# Side-chain edits at a nanobody interface with YiaD

The target was the inner membrane lipoprotein YiaD from Capnocytophaga ochracea.

Target sequence: MDRTYFKTGSDELTEGSEQQLKNIVAILKAYPKAAIRLGGYTDNTGSVEGNKKLSERRANSVLNKLVALGANKAQLSAQGYGAEHPLCPANDTPECKAKNRRIDIRLTAK

Starting nanobody, numbered sequentially along the chain: QVQLVETGGGLVQAGGSLRLSCATSGFTLSNRDLGWYRQAPGKERELVASISSDGRTFYADSVKGRFTISRDNAKNTISLEMNSLKPDDTAVYYCNIFGILFFGEDNWGQGTQVTVSS

All structures and changes in binding described here were computed, not measured.

## CDR1 and the CDR3 strand pairing

The first variant, p.Asp33Ser in the binder's CDR1, gave a predicted gain and became the current lead. Neither residue made a steady target contact, so the benefit was presumably indirect. Binder Phe58 moved from target Tyr31 to Ala26, binder Phe98 reached target Asn23, and the backbone of binder Thr57 hydrogen-bonded to target Tyr31.

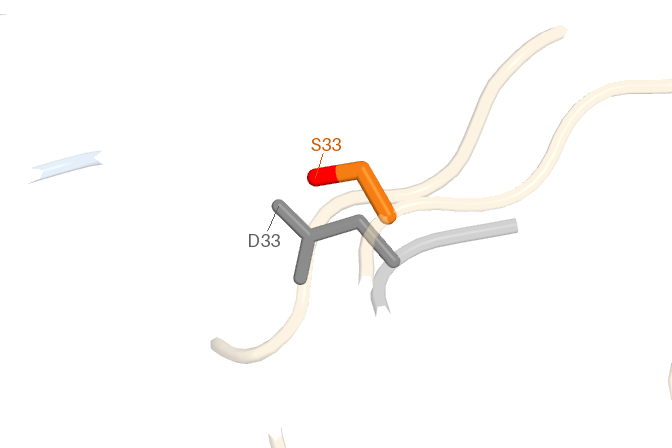
The p.Asp33Ser site, with the old side chain gray and the new one orange; target residues, blue in close-ups, are too distant to appear. The close-ups each come from a single predicted structure, whose polar contacts are dashed; the text counts only contacts that most of the models share.

With p.Ile100Leu and p.Glu105Gly in CDR3, predicted binding was stronger, and both edits were carried forward. Binder Leu100 lay against target Asp104, whereas isoleucine had met Arg102 on the same strand. Glycine removed an acidic side chain that had only grazed target Thr14. Neither edit could be credited separately.

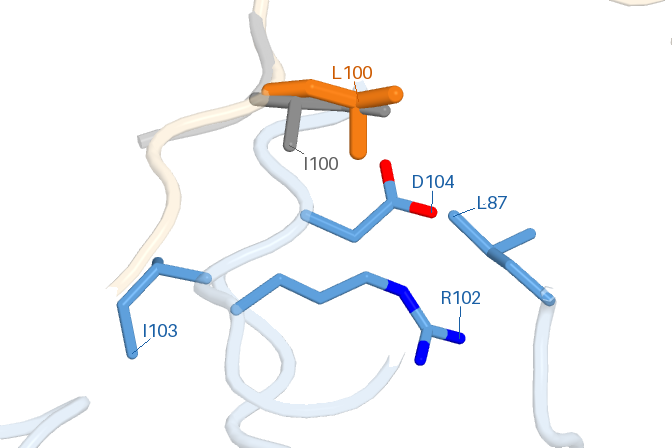
The p.Ile100Leu edit beside target Leu87, Arg102, Ile103 and Asp104.

The edit p.Leu100Ser was expected to reduce affinity and was not kept. Serine replaced packing against target Asp104 with a hydrogen bond, while neighbouring binder Leu101 lost target Ile105. The polar bond, which competes with water, probably did not repay the lost packing.

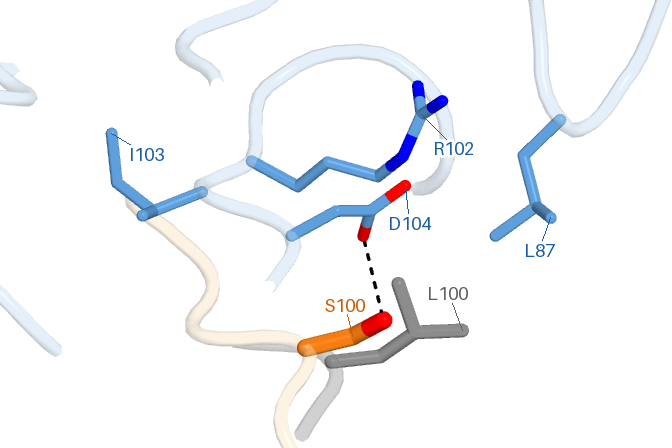
The p.Leu100Ser edit beside target Arg102, Ile103 and Asp104.

Introducing p.Gly99Pro caused a large predicted loss, leaving the current lead unchanged. Binder Gly99 had formed a backbone hydrogen bond with target Ile105, and the variant could not be placed reliably. Proline lacks an amide hydrogen and restricts the backbone, either of which could disrupt pairing with a strand.

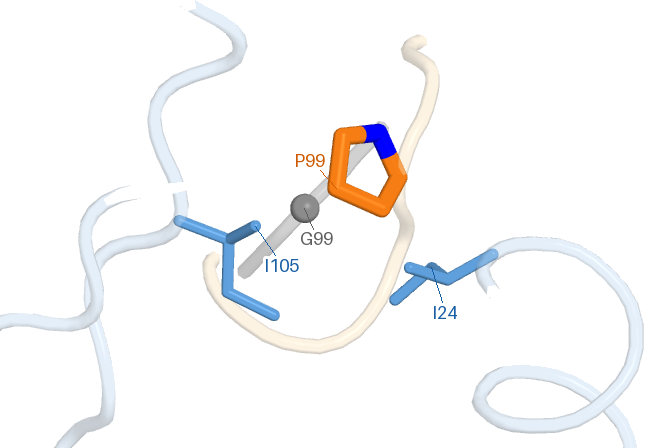
The p.Gly99Pro edit with target Ile24 and Ile105.

## The hydrophobic CDR3 contacts and their flanks

The edit p.Leu101Ile was predicted to be tolerated, with no clear gain, and was not adopted. Isoleucine preserved the backbone bond to target Ile103 and contact with target Gln20 and Leu21, exchanging Ile105 for Leu13 and Ser17. This site between helix and strand apparently accepted either hydrophobic isomer.

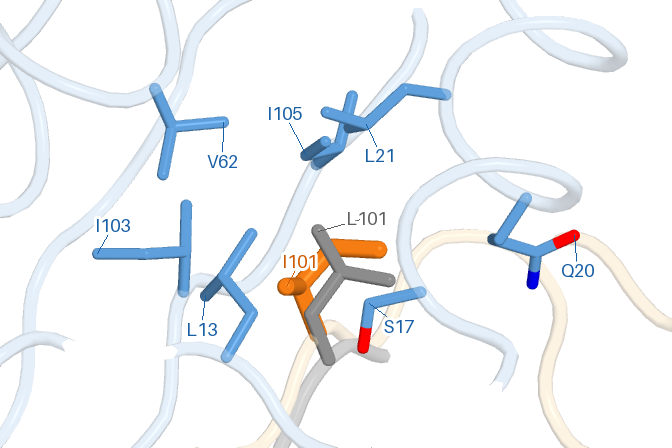
The p.Leu101Ile edit among target Leu13, Ser17, Gln20, Leu21 and Ile105.

Together, p.Leu100Phe and p.Phe102Leu made predicted binding much weaker and were discarded. In the current lead, Leu100 rested on target Asp104, and Phe102 on target Lys99 and Arg102. No dependable arrangement emerged for the variant, so crowding at one position could not be distinguished from loss of the ring at the other.

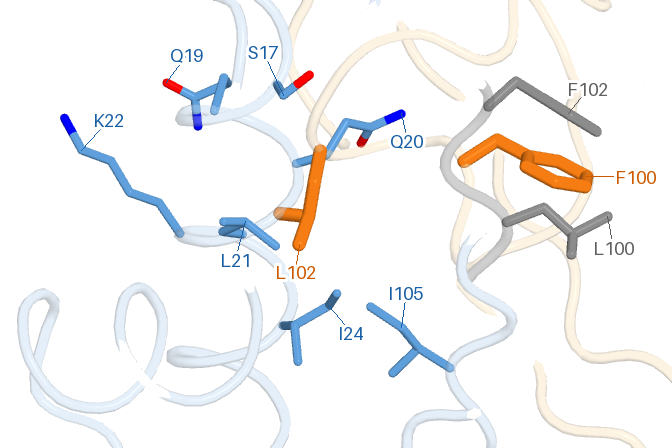
The p.Leu100Phe and p.Phe102Leu edits laid onto the earlier design's pose, with target Ser17, Gln20, Leu21, Ile24 and Ile105.

Combining p.Ser50Ile with p.Leu101Phe left predicted binding about the same, and neither was retained. In CDR2, Ile50 packed against target Ile27, which serine had scarcely reached. Binder Phe101 kept the backbone bond and met target Ile24 instead of Leu21, but binder Arg56 and Thr57 lost target Tyr31. These gains and losses may have cancelled.

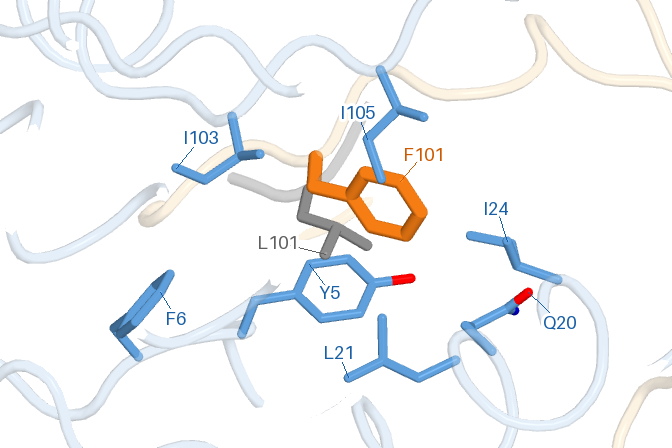
The p.Leu101Phe edit among target Gln20, Leu21, Ile24 and Ile105.

The pair p.Arg32Tyr and p.Gly99Ile was predicted to be severely damaging and was rejected. Binder Arg32 had formed a salt bridge with target Asp104, whereas tyrosine merely brushed target His85. The nanobody shifted, its Ile99 meeting target Arg102 and its Phe98 taking over the backbone bond to target Ile105. Either the lost charge pair or the slipped strand pairing could have been responsible.

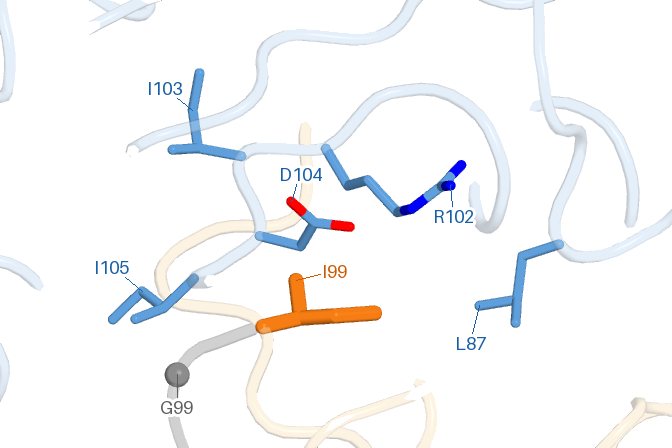
The p.Gly99Ile edit beside target Arg102, Ile103, Asp104 and Ile105.

## CDR2 and the ends of CDR3

For p.Arg56Glu, the predicted loss was large, so arginine stayed. Binder Arg56 had lain against target Tyr31 and Leu107; glutamate made only glancing contact with target Lys110, and binder Phe58 lost target Ala26. The shorter, acidic side chain seemed unable to replace arginine's packing, despite the nearby lysine.

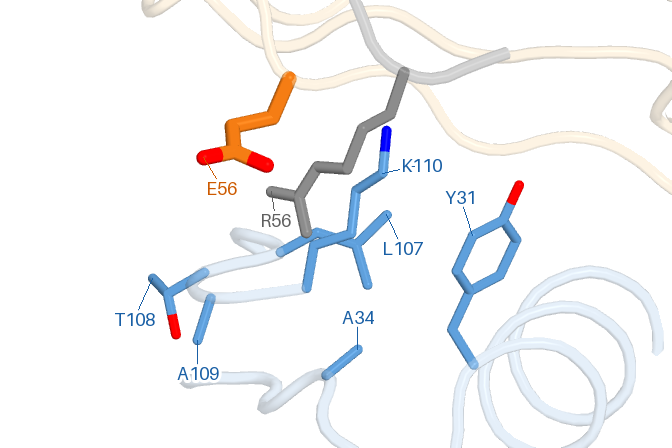
The p.Arg56Glu edit near target Tyr31, Leu107 and Lys110.

The edit p.Asp106Asn was expected to enhance affinity and joined the current lead. Aspartate had held no steady contact, and asparagine only skimmed target Lys99. However, the backbones of binder Phe102 and Gly104 gained hydrogen bonds to target Thr14, and that of binder Phe103 to target Arg101. Removing the charge may have let the loop settle more favourably.

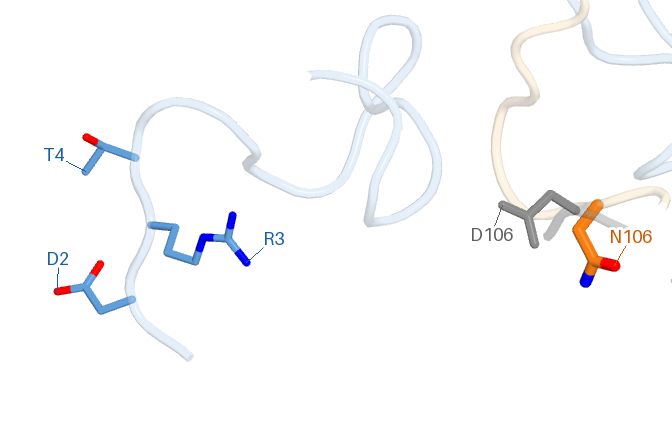
The p.Asp106Asn edit with target Asp2, Arg3 and Thr4.

After p.Gly99Thr, predicted binding was far weaker, and glycine was retained. Threonine leaned on target Asp104 and lost the backbone bond to target Ile105, while the nanobody shifted and its Leu100 left target Asp104. Alongside the proline and isoleucine variants, this suggested that the pairing left little room for a side chain.

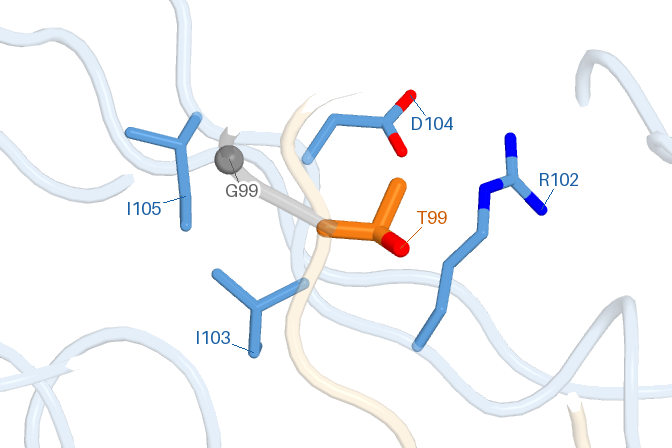
The p.Gly99Thr edit beside target Arg102, Asp104 and Ile105.

## The CDR3 tip

Pairing p.Arg32Tyr with p.Phe102Ala produced a large predicted loss, and both were dropped. The edits removed the side chains that had formed the salt bridge to target Asp104 and covered target Lys99 and Arg102. The complex could not be modelled with confidence, leaving their separate effects unresolved.

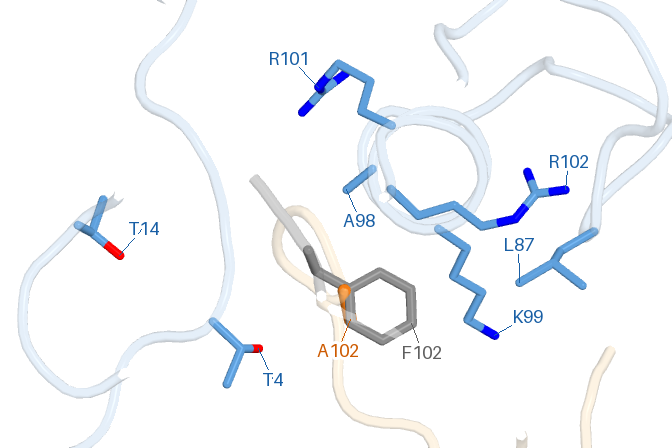
The p.Phe102Ala edit with target Thr14, Lys99 and Arg102.

The edit p.Phe103Ser was predicted to be damaging and was set aside. The ring had contacted target Asp11, Glu12, Leu13, Arg58 and Arg101 through Ile103. Serine kept the backbone pairing with target Arg101, touched target Phe6 and hydrogen-bonded to target Ala98 and Arg101. These contacts apparently could not replace broad aromatic packing.

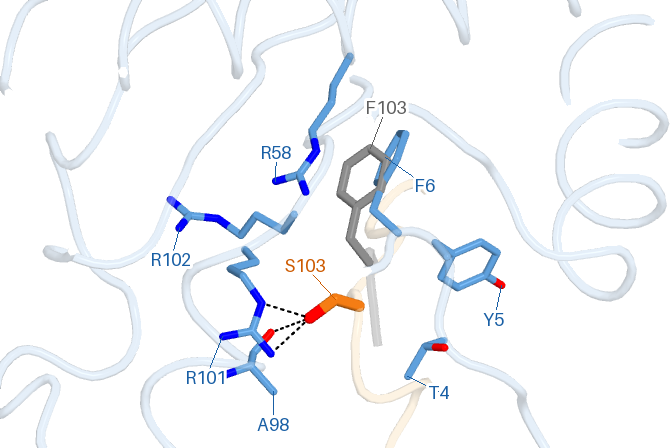
The p.Phe103Ser edit among target Phe6, Arg58, Ala98 and Arg101.

On its own, p.Phe102Ala was expected to reduce affinity sharply and was not kept. Alanine lost the hydrogen bonds to target Thr14 and only grazed target Lys99 and Arg102, while binder Leu101 lost target Leu21. Removing the ring was thus sufficient for a large predicted loss, perhaps because its packing along those long basic side chains also braced the loop.

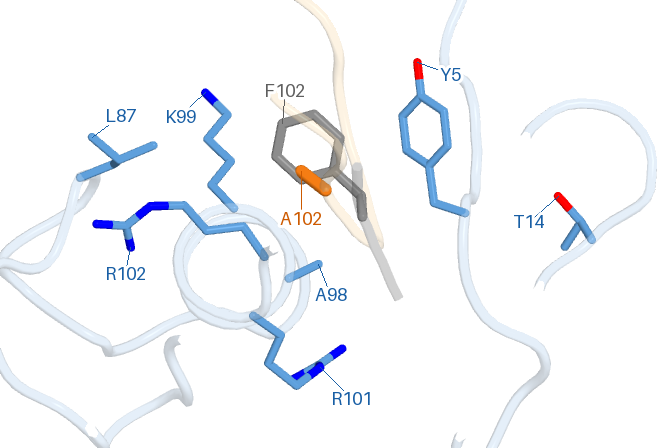
The p.Phe102Ala edit near target Tyr5, Thr14, Lys99 and Arg102.

When p.Phe98Leu accompanied p.Phe102Ala, predicted binding was weaker, and the current lead stood. Binder Leu98 retained target Ile27 but not Ile24, and binder Ala102 again made only marginal contacts. The loss was milder than with alanine alone, although the contacts did not clearly explain why.

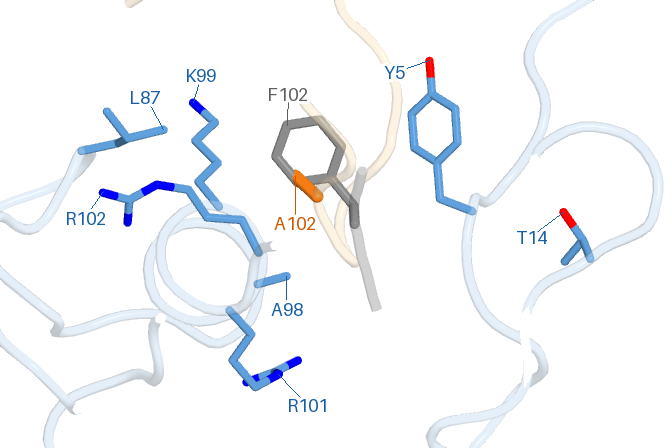
The p.Phe102Ala edit of this variant, with target Leu87, Lys99 and Arg102.

The edit p.Leu101Asn brought a large predicted loss and was discarded. Leucine had nestled among target Leu13, Ser17, Gln20, Leu21 and Ile105; with asparagine, no reliable binding geometry was found. Burying a polar amide in this largely hydrophobic site was probably costly.

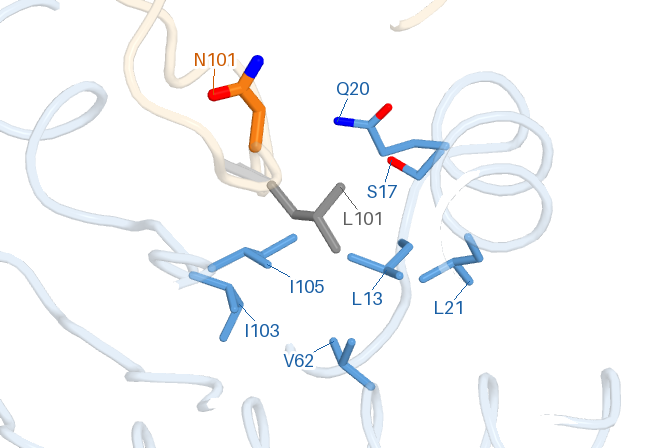
The p.Leu101Asn edit among target Leu13, Leu21, Val62 and Ile105.

The combination of p.Leu101Val and p.Phe102Tyr was predicted to be highly damaging and was not adopted. Valine kept the backbone bond to target Ile103 but traded leucine's packing partners for target Thr4. Tyrosine still covered target Lys99 and Arg102, while its backbone paired with target Thr4 instead of Thr14. Valine may have been too short, but neither edit was tested alone.

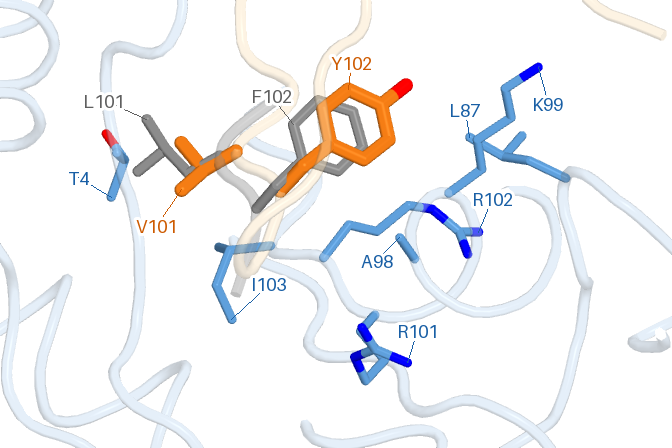
The p.Leu101Val and p.Phe102Tyr edits with target Thr4, Lys99, Arg102 and Ile103.

With p.Arg56Tyr and p.Leu101Tyr, predicted binding was much weaker, and neither was carried forward. Binder Tyr56 kept contact with target Tyr31 and added Ala109. Binder Tyr101 met target Gln20, Ile24 and Ile105, as phenylalanine had, but lost Leu13, Ser17 and Leu21, and the loop lost hydrogen bonds to target Thr14. The hydroxyl of Tyr101 may have suited the site poorly, although Tyr56 could also have contributed.

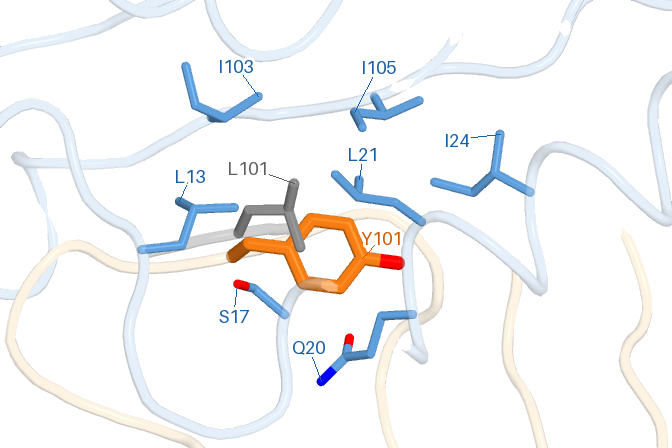
The p.Leu101Tyr edit among target Gln20, Leu21, Ile24 and Ile105.

## The interface as a whole

The best design carried p.Asp33Ser, p.Ile100Leu, p.Glu105Gly and p.Asp106Asn, and its predicted binding was far stronger than that of the starting nanobody, with a confidently modelled interface.

Final sequence: QVQLVETGGGLVQAGGSLRLSCATSGFTLSNRSLGWYRQAPGKERELVASISSDGRTFYADSVKGRFTISRDNAKNTISLEMNSLKPDDTAVYYCNIFGLLFFGGNNWGQGTQVTVSS

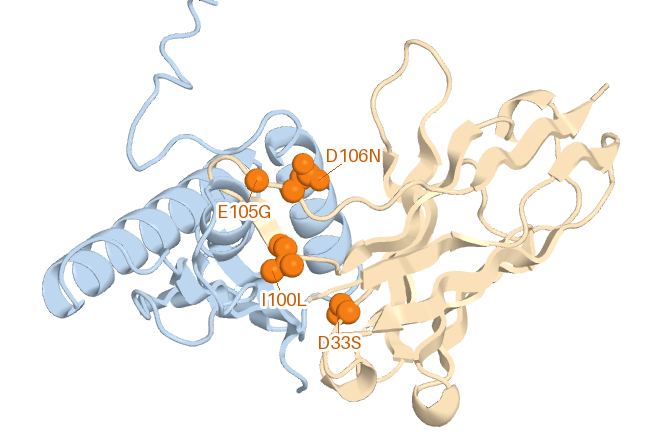
The final complex, with the target pale blue, the binder pale orange and side chains that differ from the start as orange spheres.

The predictions favoured a CDR3 whose backbone paired with the target from Arg101 to Ile105. On the binder, this meant glycine at 99, leucine at 100, a hydrophobic residue at 101 (leucine, isoleucine or possibly phenylalanine), and phenylalanine at 102 and 103. Around this core, the favoured design kept binder Arg56 against target Tyr31, binder Phe58 and Phe98 against the helix bearing target Ile27, and binder Arg32 paired with target Asp104, although of these only Arg56 was edited alone.

Neutral residues were favoured over acidic ones at binder positions 33 and 106, and possibly 105. The predictions argued against any added side chain at binder position 99, small or polar replacements from 100 to 103, and glutamate at 56.